# Reshaping a nanobody's loops against a DUF1738 protein

The starting design was a nanobody of 123 residues, set against a DUF1738 domain-containing protein from Arcobacteraceae. All structures and outcomes here came from computational prediction and may not reflect real binding.

Target sequence: MKTTTVEKLFVETVESAMSAIKFPKTKSQINGSTGRSYTKVNQLLLISSQTINKYESNEWLSKEQAESLNLSIMKDTKGTMLFSTNIKEDANNTYVDKESGEVKPFKVKTYNYYYVFNLDQLEQKKQKENKA

Starting nanobody: QVQLVESGGGLVQAGGSLRLSCAASGFTYVIRVMGWYRQAPGKEREFVAAIGLIRGDTYYADSVKGRFTISRDNAKNTVYLQMNSLKPEDTAVYYCAVDLRSTSVEEEDYDYWGQGTQVTVSS

Residues are numbered sequentially along each chain, not by an antibody scheme.

The binder sat on the target mainly through CDR1 and CDR2. In CDR1, T28 formed a backbone-to-backbone hydrogen bond with target Q124, and I31 rested against the same glutamine. Binder V30 lay on target L71 and L122, while R32 made a salt bridge with target E59 and leaned on L119. In CDR2, I54 touched target G32 and L69, and R55 ran along target G32, S33 and G35, hydrogen-bonding to the G32 backbone and pairing with E59. Framework residues N74, A75 and N77 added hydrogen bonds to target N70, Q124 and Q127.

Each round applied several swaps to the best design so far, called the parent sequence, and only an improved variant replaced it.

## Round 1: Y29→K, V30→P, L53→M, I54→L

With Y29→K, V30→P, L53→M and I54→L, predicted binding was stronger than for the parent sequence, and all four swaps were carried forward. In CDR1, P30 kept the valine's contacts with target L71 and L122 and added L119. In CDR2, L54 moved from target G32 and L69 onto L119. Binder positions 29 and 53 still only grazed target Q124 and L69, respectively. Better nonpolar packing among the target's leucines may explain the gain, though no swap was tested alone.

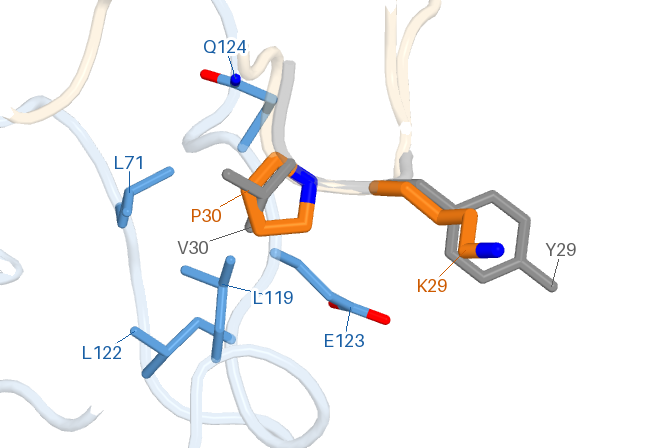
V30→P and Y29→K near target L71, L119, L122 and Q124, with old side chains gray, new ones orange and target residues blue. The close-ups each come from a single predicted structure, whose polar contacts are dashed; the discussion ignores those that don't recur across predictions.

## Round 2: I31→F, R32→F, M53→N

When I31→F, R32→F and M53→N were modeled, the complex was greatly destabilized. No reliable binding arrangement emerged, so the new contacts were unknown. Phenylalanine could not reproduce the salt bridge from binder R32 to target E59, and two adjacent rings may have crowded CDR1.

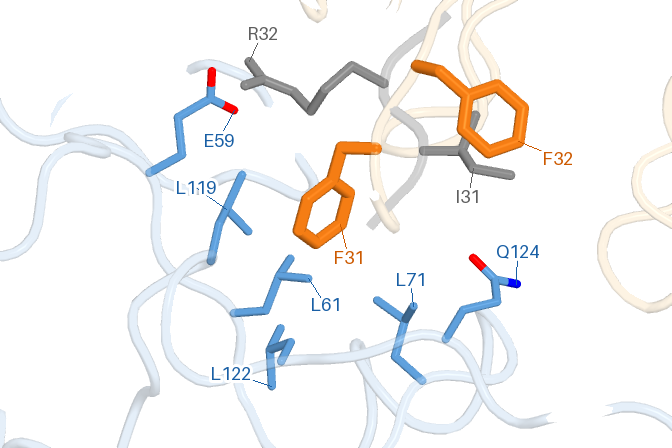
I31→F and R32→F with target E59, L119 and Q124.

## Round 3: G52→N, L100→T, T103→S

G52→N, L100→T and T103→S were predicted to enhance affinity, and this variant became the parent sequence. Binder positions 52 (CDR2) and 100 (CDR3) had no lasting target contact before or after, and S103 in CDR3 merely brushed target E59. Elsewhere, binder L54 gained target L69, P30 lost L119, and R55 lost its G32 hydrogen bond and G35 contact. These shifts did not clearly explain the improvement.

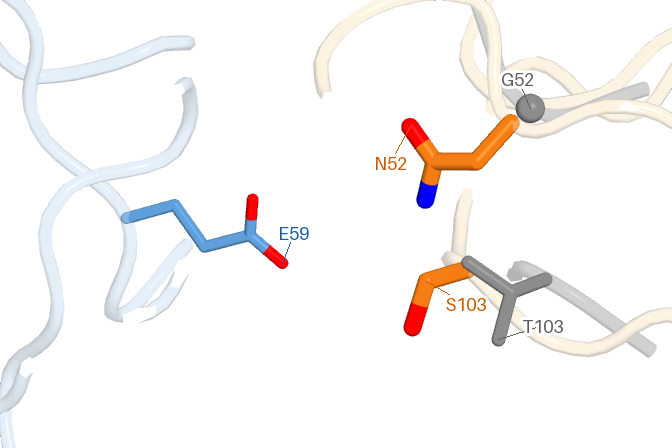
T103→S and G52→N with target E59.

## Round 4: F27→Q, R32→K, R55→H

The computed verdict on F27→Q, R32→K and R55→H was that binding worsened sharply. Yet binder K32 kept the salt bridge to target E59, Q27 settled against target Q124, and H55 retained target S33 and T34 while adding G35. The contacts did not account for the loss. Arginine's long reach and broad charged tip may have mattered at either position.

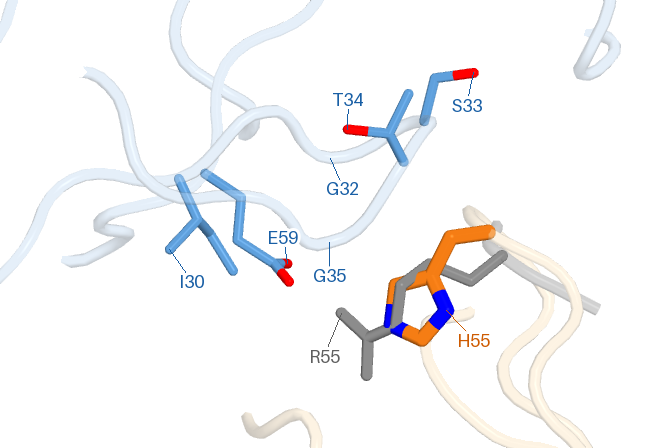
R55→H beside target S33, T34, G35 and E59.

## Round 5: I31→T, R32→K, S103→A

For the binder carrying I31→T, R32→K and S103→A, modeled association was disfavored relative to the parent sequence. Binder K32 still touched target L119, but this time did not pair with E59. T31 traded side-chain packing on target Q124 for a backbone hydrogen bond, and binder N77 lost its own hydrogen bond to Q124. A103 remained marginal. The missing salt bridge was a plausible contributor.

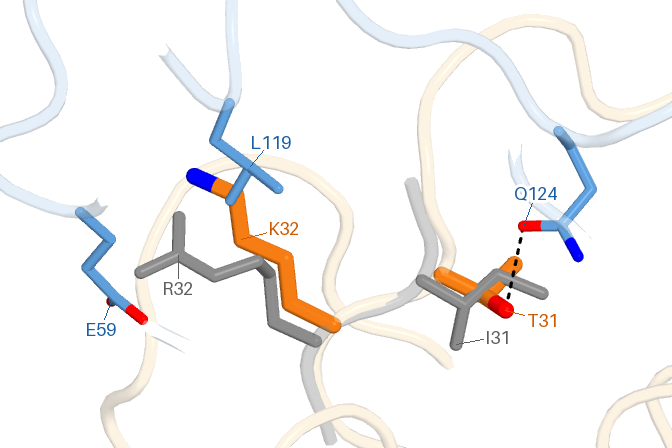
R32→K and I31→T with target E59, L119 and Q124.

## Round 6: T28→L, K29→G, I31→Y, R32→T

The variant with T28→L, K29→G, I31→Y and R32→T was expected to bind far more weakly, and its position on the target was unresolved. The swaps rewrote much of CDR1. Threonine lacked the length and charge with which binder R32 had engaged target E59, and glycine may have loosened the loop beside target Q124.

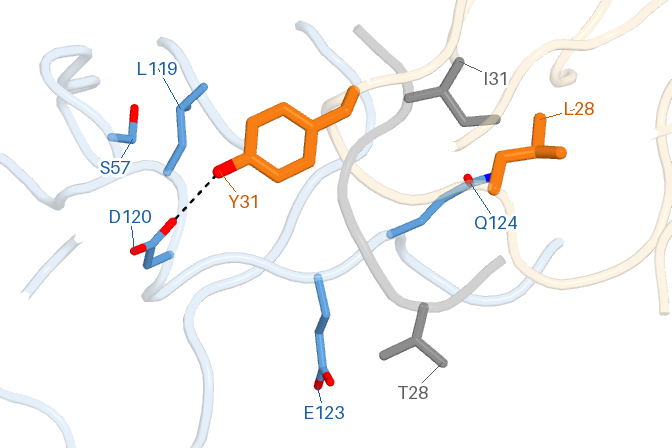
I31→Y and T28→L near target L119, E123 and Q124.

## Round 7: F27→L, I31→L, S103→A

With F27→L, I31→L and S103→A, predicted binding was about level with the parent sequence, which was retained. Both new CDR1 leucines lay against target Q124, and L31 added a backbone hydrogen bond to it. Binder N77 gained hydrogen bonds to target N70 and K125, while T28 lost its packing on target E123. These conservative swaps appeared tolerated, but the added bonds brought no net benefit.

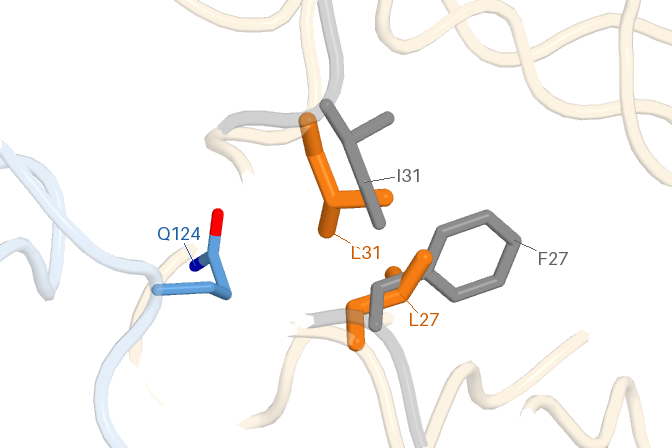
I31→L and F27→L beside target Q124.

## Round 8: T28→K, I31→A, R32→W, R55→N

Modeling T28→K, I31→A, R32→W and R55→N strongly destabilized the complex, leaving no dependable pose. Both interface arginines were gone from the binder, and alanine offered less surface than I31 had to target Q124. Any of these changes could have contributed.

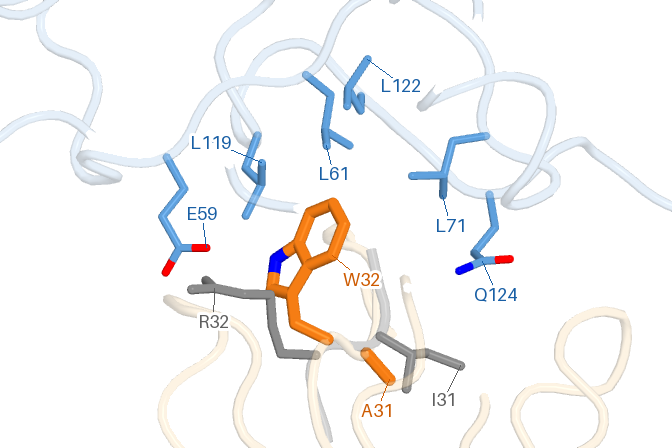
R32→W and I31→A with target E59, L119 and Q124.

## Round 9: K29→N, P30→Y, I31→Y, R55→A

K29→N, P30→Y, I31→Y and R55→A were predicted to reduce affinity severely, and the binder could not be placed with confidence. Tyrosine may have been too bulky where binder P30 had fitted against target L71 and L122. Alanine also removed most of the side chain that had lain along target S33 and T34.

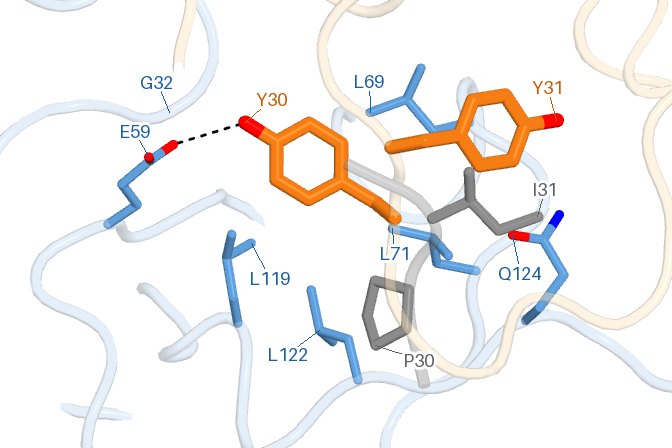
P30→Y and I31→Y near target L71, L122 and Q124.

## Round 10: F27→E, K29→R, L54→V

For F27→E, K29→R and L54→V, the prediction was that binding worsened. The shorter V54 touched target G32, L61 and L69 but no longer L119. Binder E27 scarcely met target Q124, while R29 gained a backbone hydrogen bond to it. Although unchanged, binder R32 lost its salt bridge to target E59 and I31 its packing on Q124, suggesting that the swaps had disturbed the wider fit.

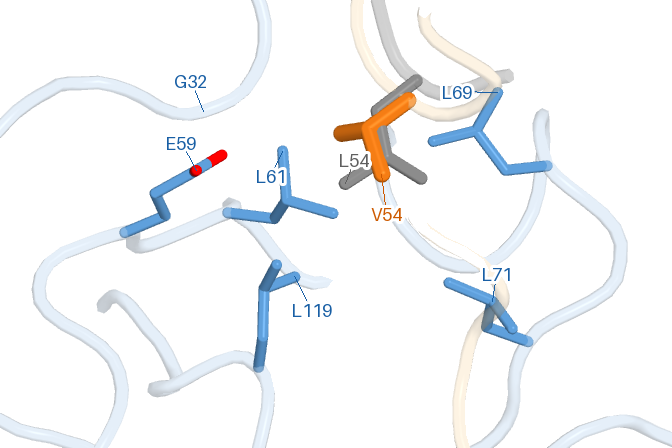
L54→V among target G32, L61, L69 and L119.

## Round 11: T28→Y, K29→T, M53→V, R55→S

With T28→Y, K29→T, M53→V and R55→S, computed association was heavily disfavored. Binder Y28 kept the backbone bond to target Q124, reached M74 and hydrogen-bonded to E123. However, the small S55 only skimmed target G32 and S33, and binder I31 lost its packing on Q124. T29 and V53 remained peripheral. The tyrosine's new contacts apparently could not offset the losses.

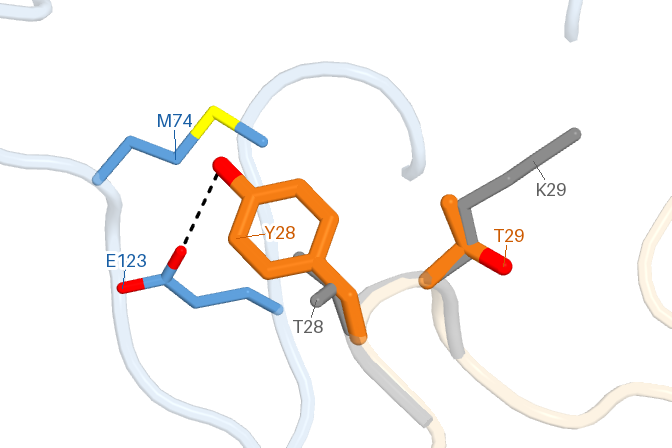
T28→Y and K29→T with target M74 and E123.

## Round 12: K29→R, R32→F, L54→I

The K29→R, R32→F and L54→I variant was expected to bind much more weakly than the parent sequence. Binder F32 still covered target L119 but could not pair with E59. R29 formed a new salt bridge with target D120, and I54 added target G32 and L61, while binder N74 lost its hydrogen bond to target N70. A charge pair elsewhere did not seem to substitute for the original one.

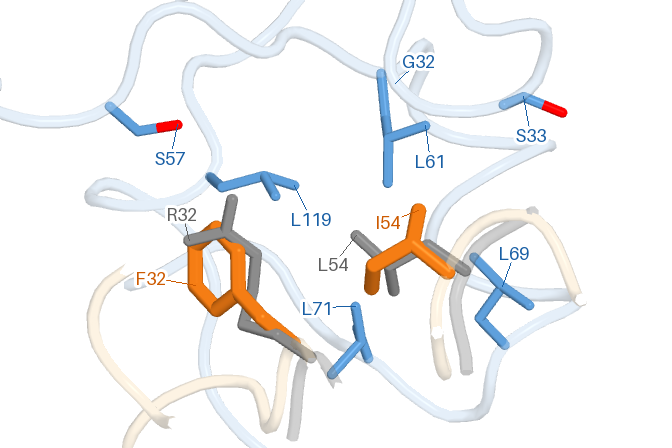
L54→I and R32→F among target G32, L61, L69 and L119.

## Round 13: I31→S, L54→Y, R55→Q

Predicted binding for I31→S, L54→Y and R55→Q fell far below that of the parent sequence, with no trustworthy pose. Tyrosine may have overfilled the place of binder L54 against target L69 and L119. The other swaps removed a positive charge from CDR2 and nonpolar surface from CDR1.

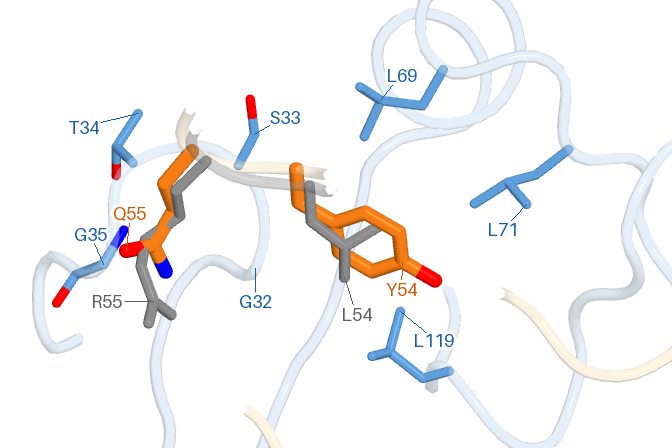
L54→Y and R55→Q near target S33, T34, L69 and L119.

## Round 14: T100→V, R101→K, E106→K

When T100→V, R101→K and E106→K were modeled, the complex was essentially unaffected, and the parent sequence stayed. None of these CDR3 positions held a steady target contact before or after, which probably explains why even a charge reversal made little difference.

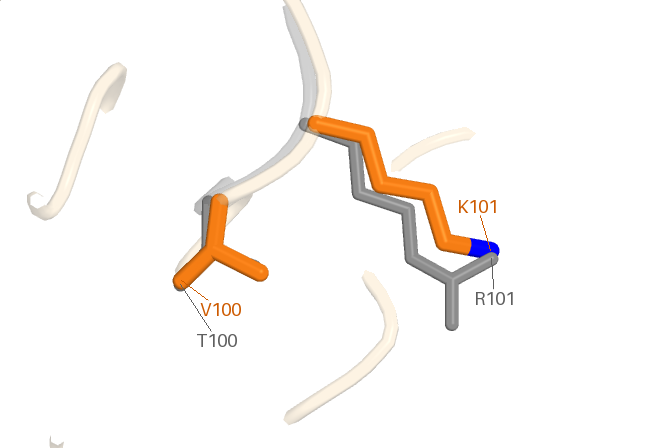
T100→V and R101→K, with no target residue close enough to be drawn.

## Round 15: K29→T, P30→Y, R55→Y

K29→T, P30→Y and R55→Y were predicted to cut affinity steeply, and the binding arrangement was uncertain. As in round 9, a large, polar-tipped ring replaced the compact binder proline beside target L71 and L122. R55 was again replaced too, so the two effects could not be separated.

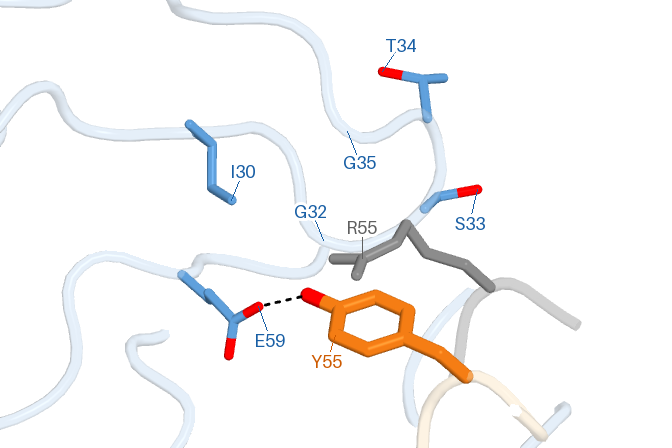
R55→Y near target G32, S33, T34 and E59.

## Round 16: T28→R, K29→T, R55→H, S103→G

The computed verdict on T28→R, K29→T, R55→H and S103→G was a large loss of binding. Binder R28 gained a salt bridge with target E123 and kept the backbone bond to Q124, and H55 stayed on target S33 and T34. Only the faint touch of binder 103 on target E59 disappeared. The contacts left the loss unexplained, although round 4 had shared R55→H and fared similarly.

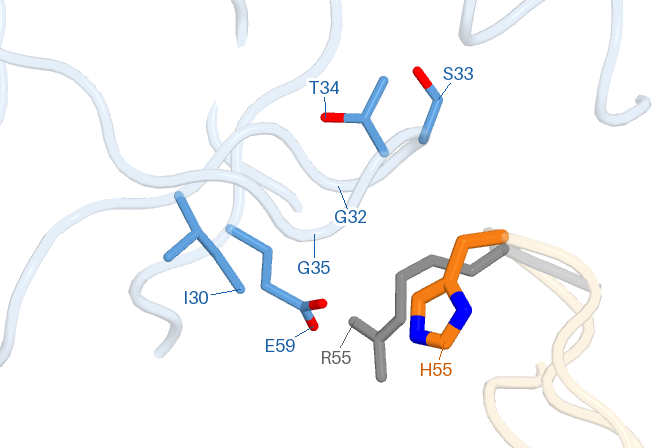
R55→H with target G32, S33, T34 and G35.

## Round 17: P30→E, L54→Q, R55→D, S103→R

For the binder carrying P30→E, L54→Q, R55→D and S103→R, modeled association was strongly disfavored, and no credible pose was found. Polar groups replaced two nonpolar side chains that had faced the target's leucines, where shedding water would likely be costly. Binder D55 may also have been repelled by target E59.

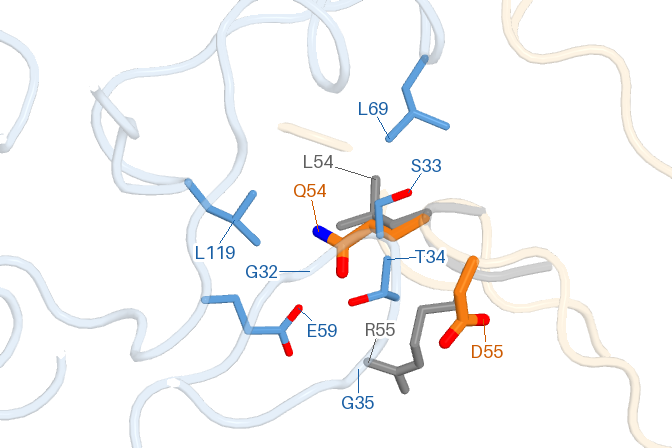
L54→Q and R55→D, laid onto the earlier design's pose, near target S33, E59, L69 and L119.

## Round 18: P30→I, L54→M, R55→Y

The P30→I, L54→M and R55→Y variant was expected to bind more weakly than the parent sequence. Binder I30 added target L119 and E123, M54 added L71, and Y55 spread over target G32 to G35 and hydrogen-bonded to E59. Meanwhile, binder R32 lost target L119 and T28 lost E123. The loss was milder than in other rounds that replaced R55, perhaps because positions 30 and 54 stayed nonpolar and flexible or compact enough to fit.

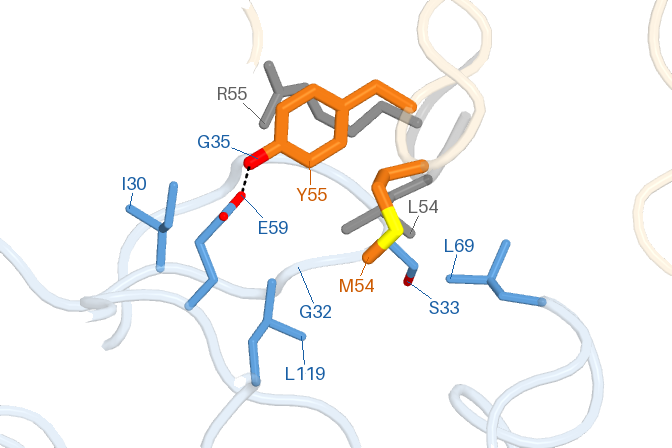
R55→Y and L54→M with target G32, S33, E59, L69 and L119.

## The resulting design

The best design overall came from round 3. It carried Y29→K, V30→P, G52→N, L53→M, I54→L, L100→T and T103→S, and was predicted to bind far better than the start, with moderate confidence in the modeled interface.

Final nanobody: QVQLVESGGGLVQAGGSLRLSCAASGFTKPIRVMGWYRQAPGKEREFVAAINMLRGDTYYADSVKGRFTISRDNAKNTVYLQMNSLKPEDTAVYYCAVDTRSSSVEEEDYDYWGQGTQVTVSS

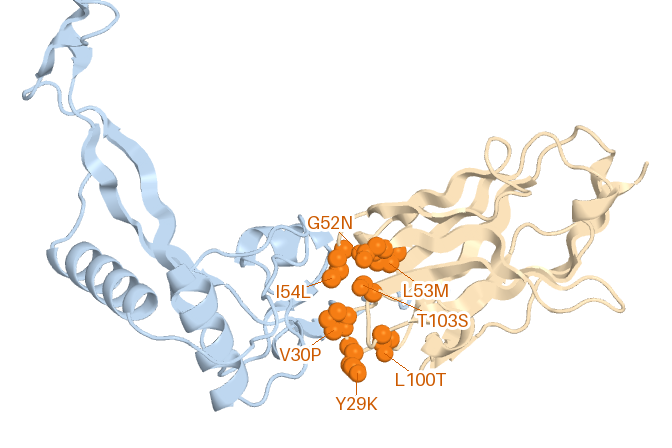
The whole final complex, with the target pale blue, the binder pale orange and side chains that differ from the start as orange spheres.

## What this target wants from a binder

The predictions favored modest nonpolar side chains against target L69, L71, L119 and L122, best supplied by proline at binder position 30 and leucine at 54. They also favored arginine at binder 32, pairing with target E59, and at 55, lying along target S33 and T34. Every variant that replaced either arginine fared worse, though always alongside other swaps.

Around target Q124, the preferred arrangement was threonine at binder 28 with its backbone hydrogen bond, isoleucine or leucine at 31, and N77 in support. Binder N74 and A75 held target N70 through backbone hydrogen bonds. CDR3 lay mostly outside the interface and tolerated several swaps.

The predictions argued against aromatic rings at binder 30, 31, 32 and 54, polar groups facing the leucines, and larger side chains at 28. They also gave no reason to pursue extra contacts for their own sake, since several variants gained hydrogen bonds or salt bridges and were still predicted to bind more weakly.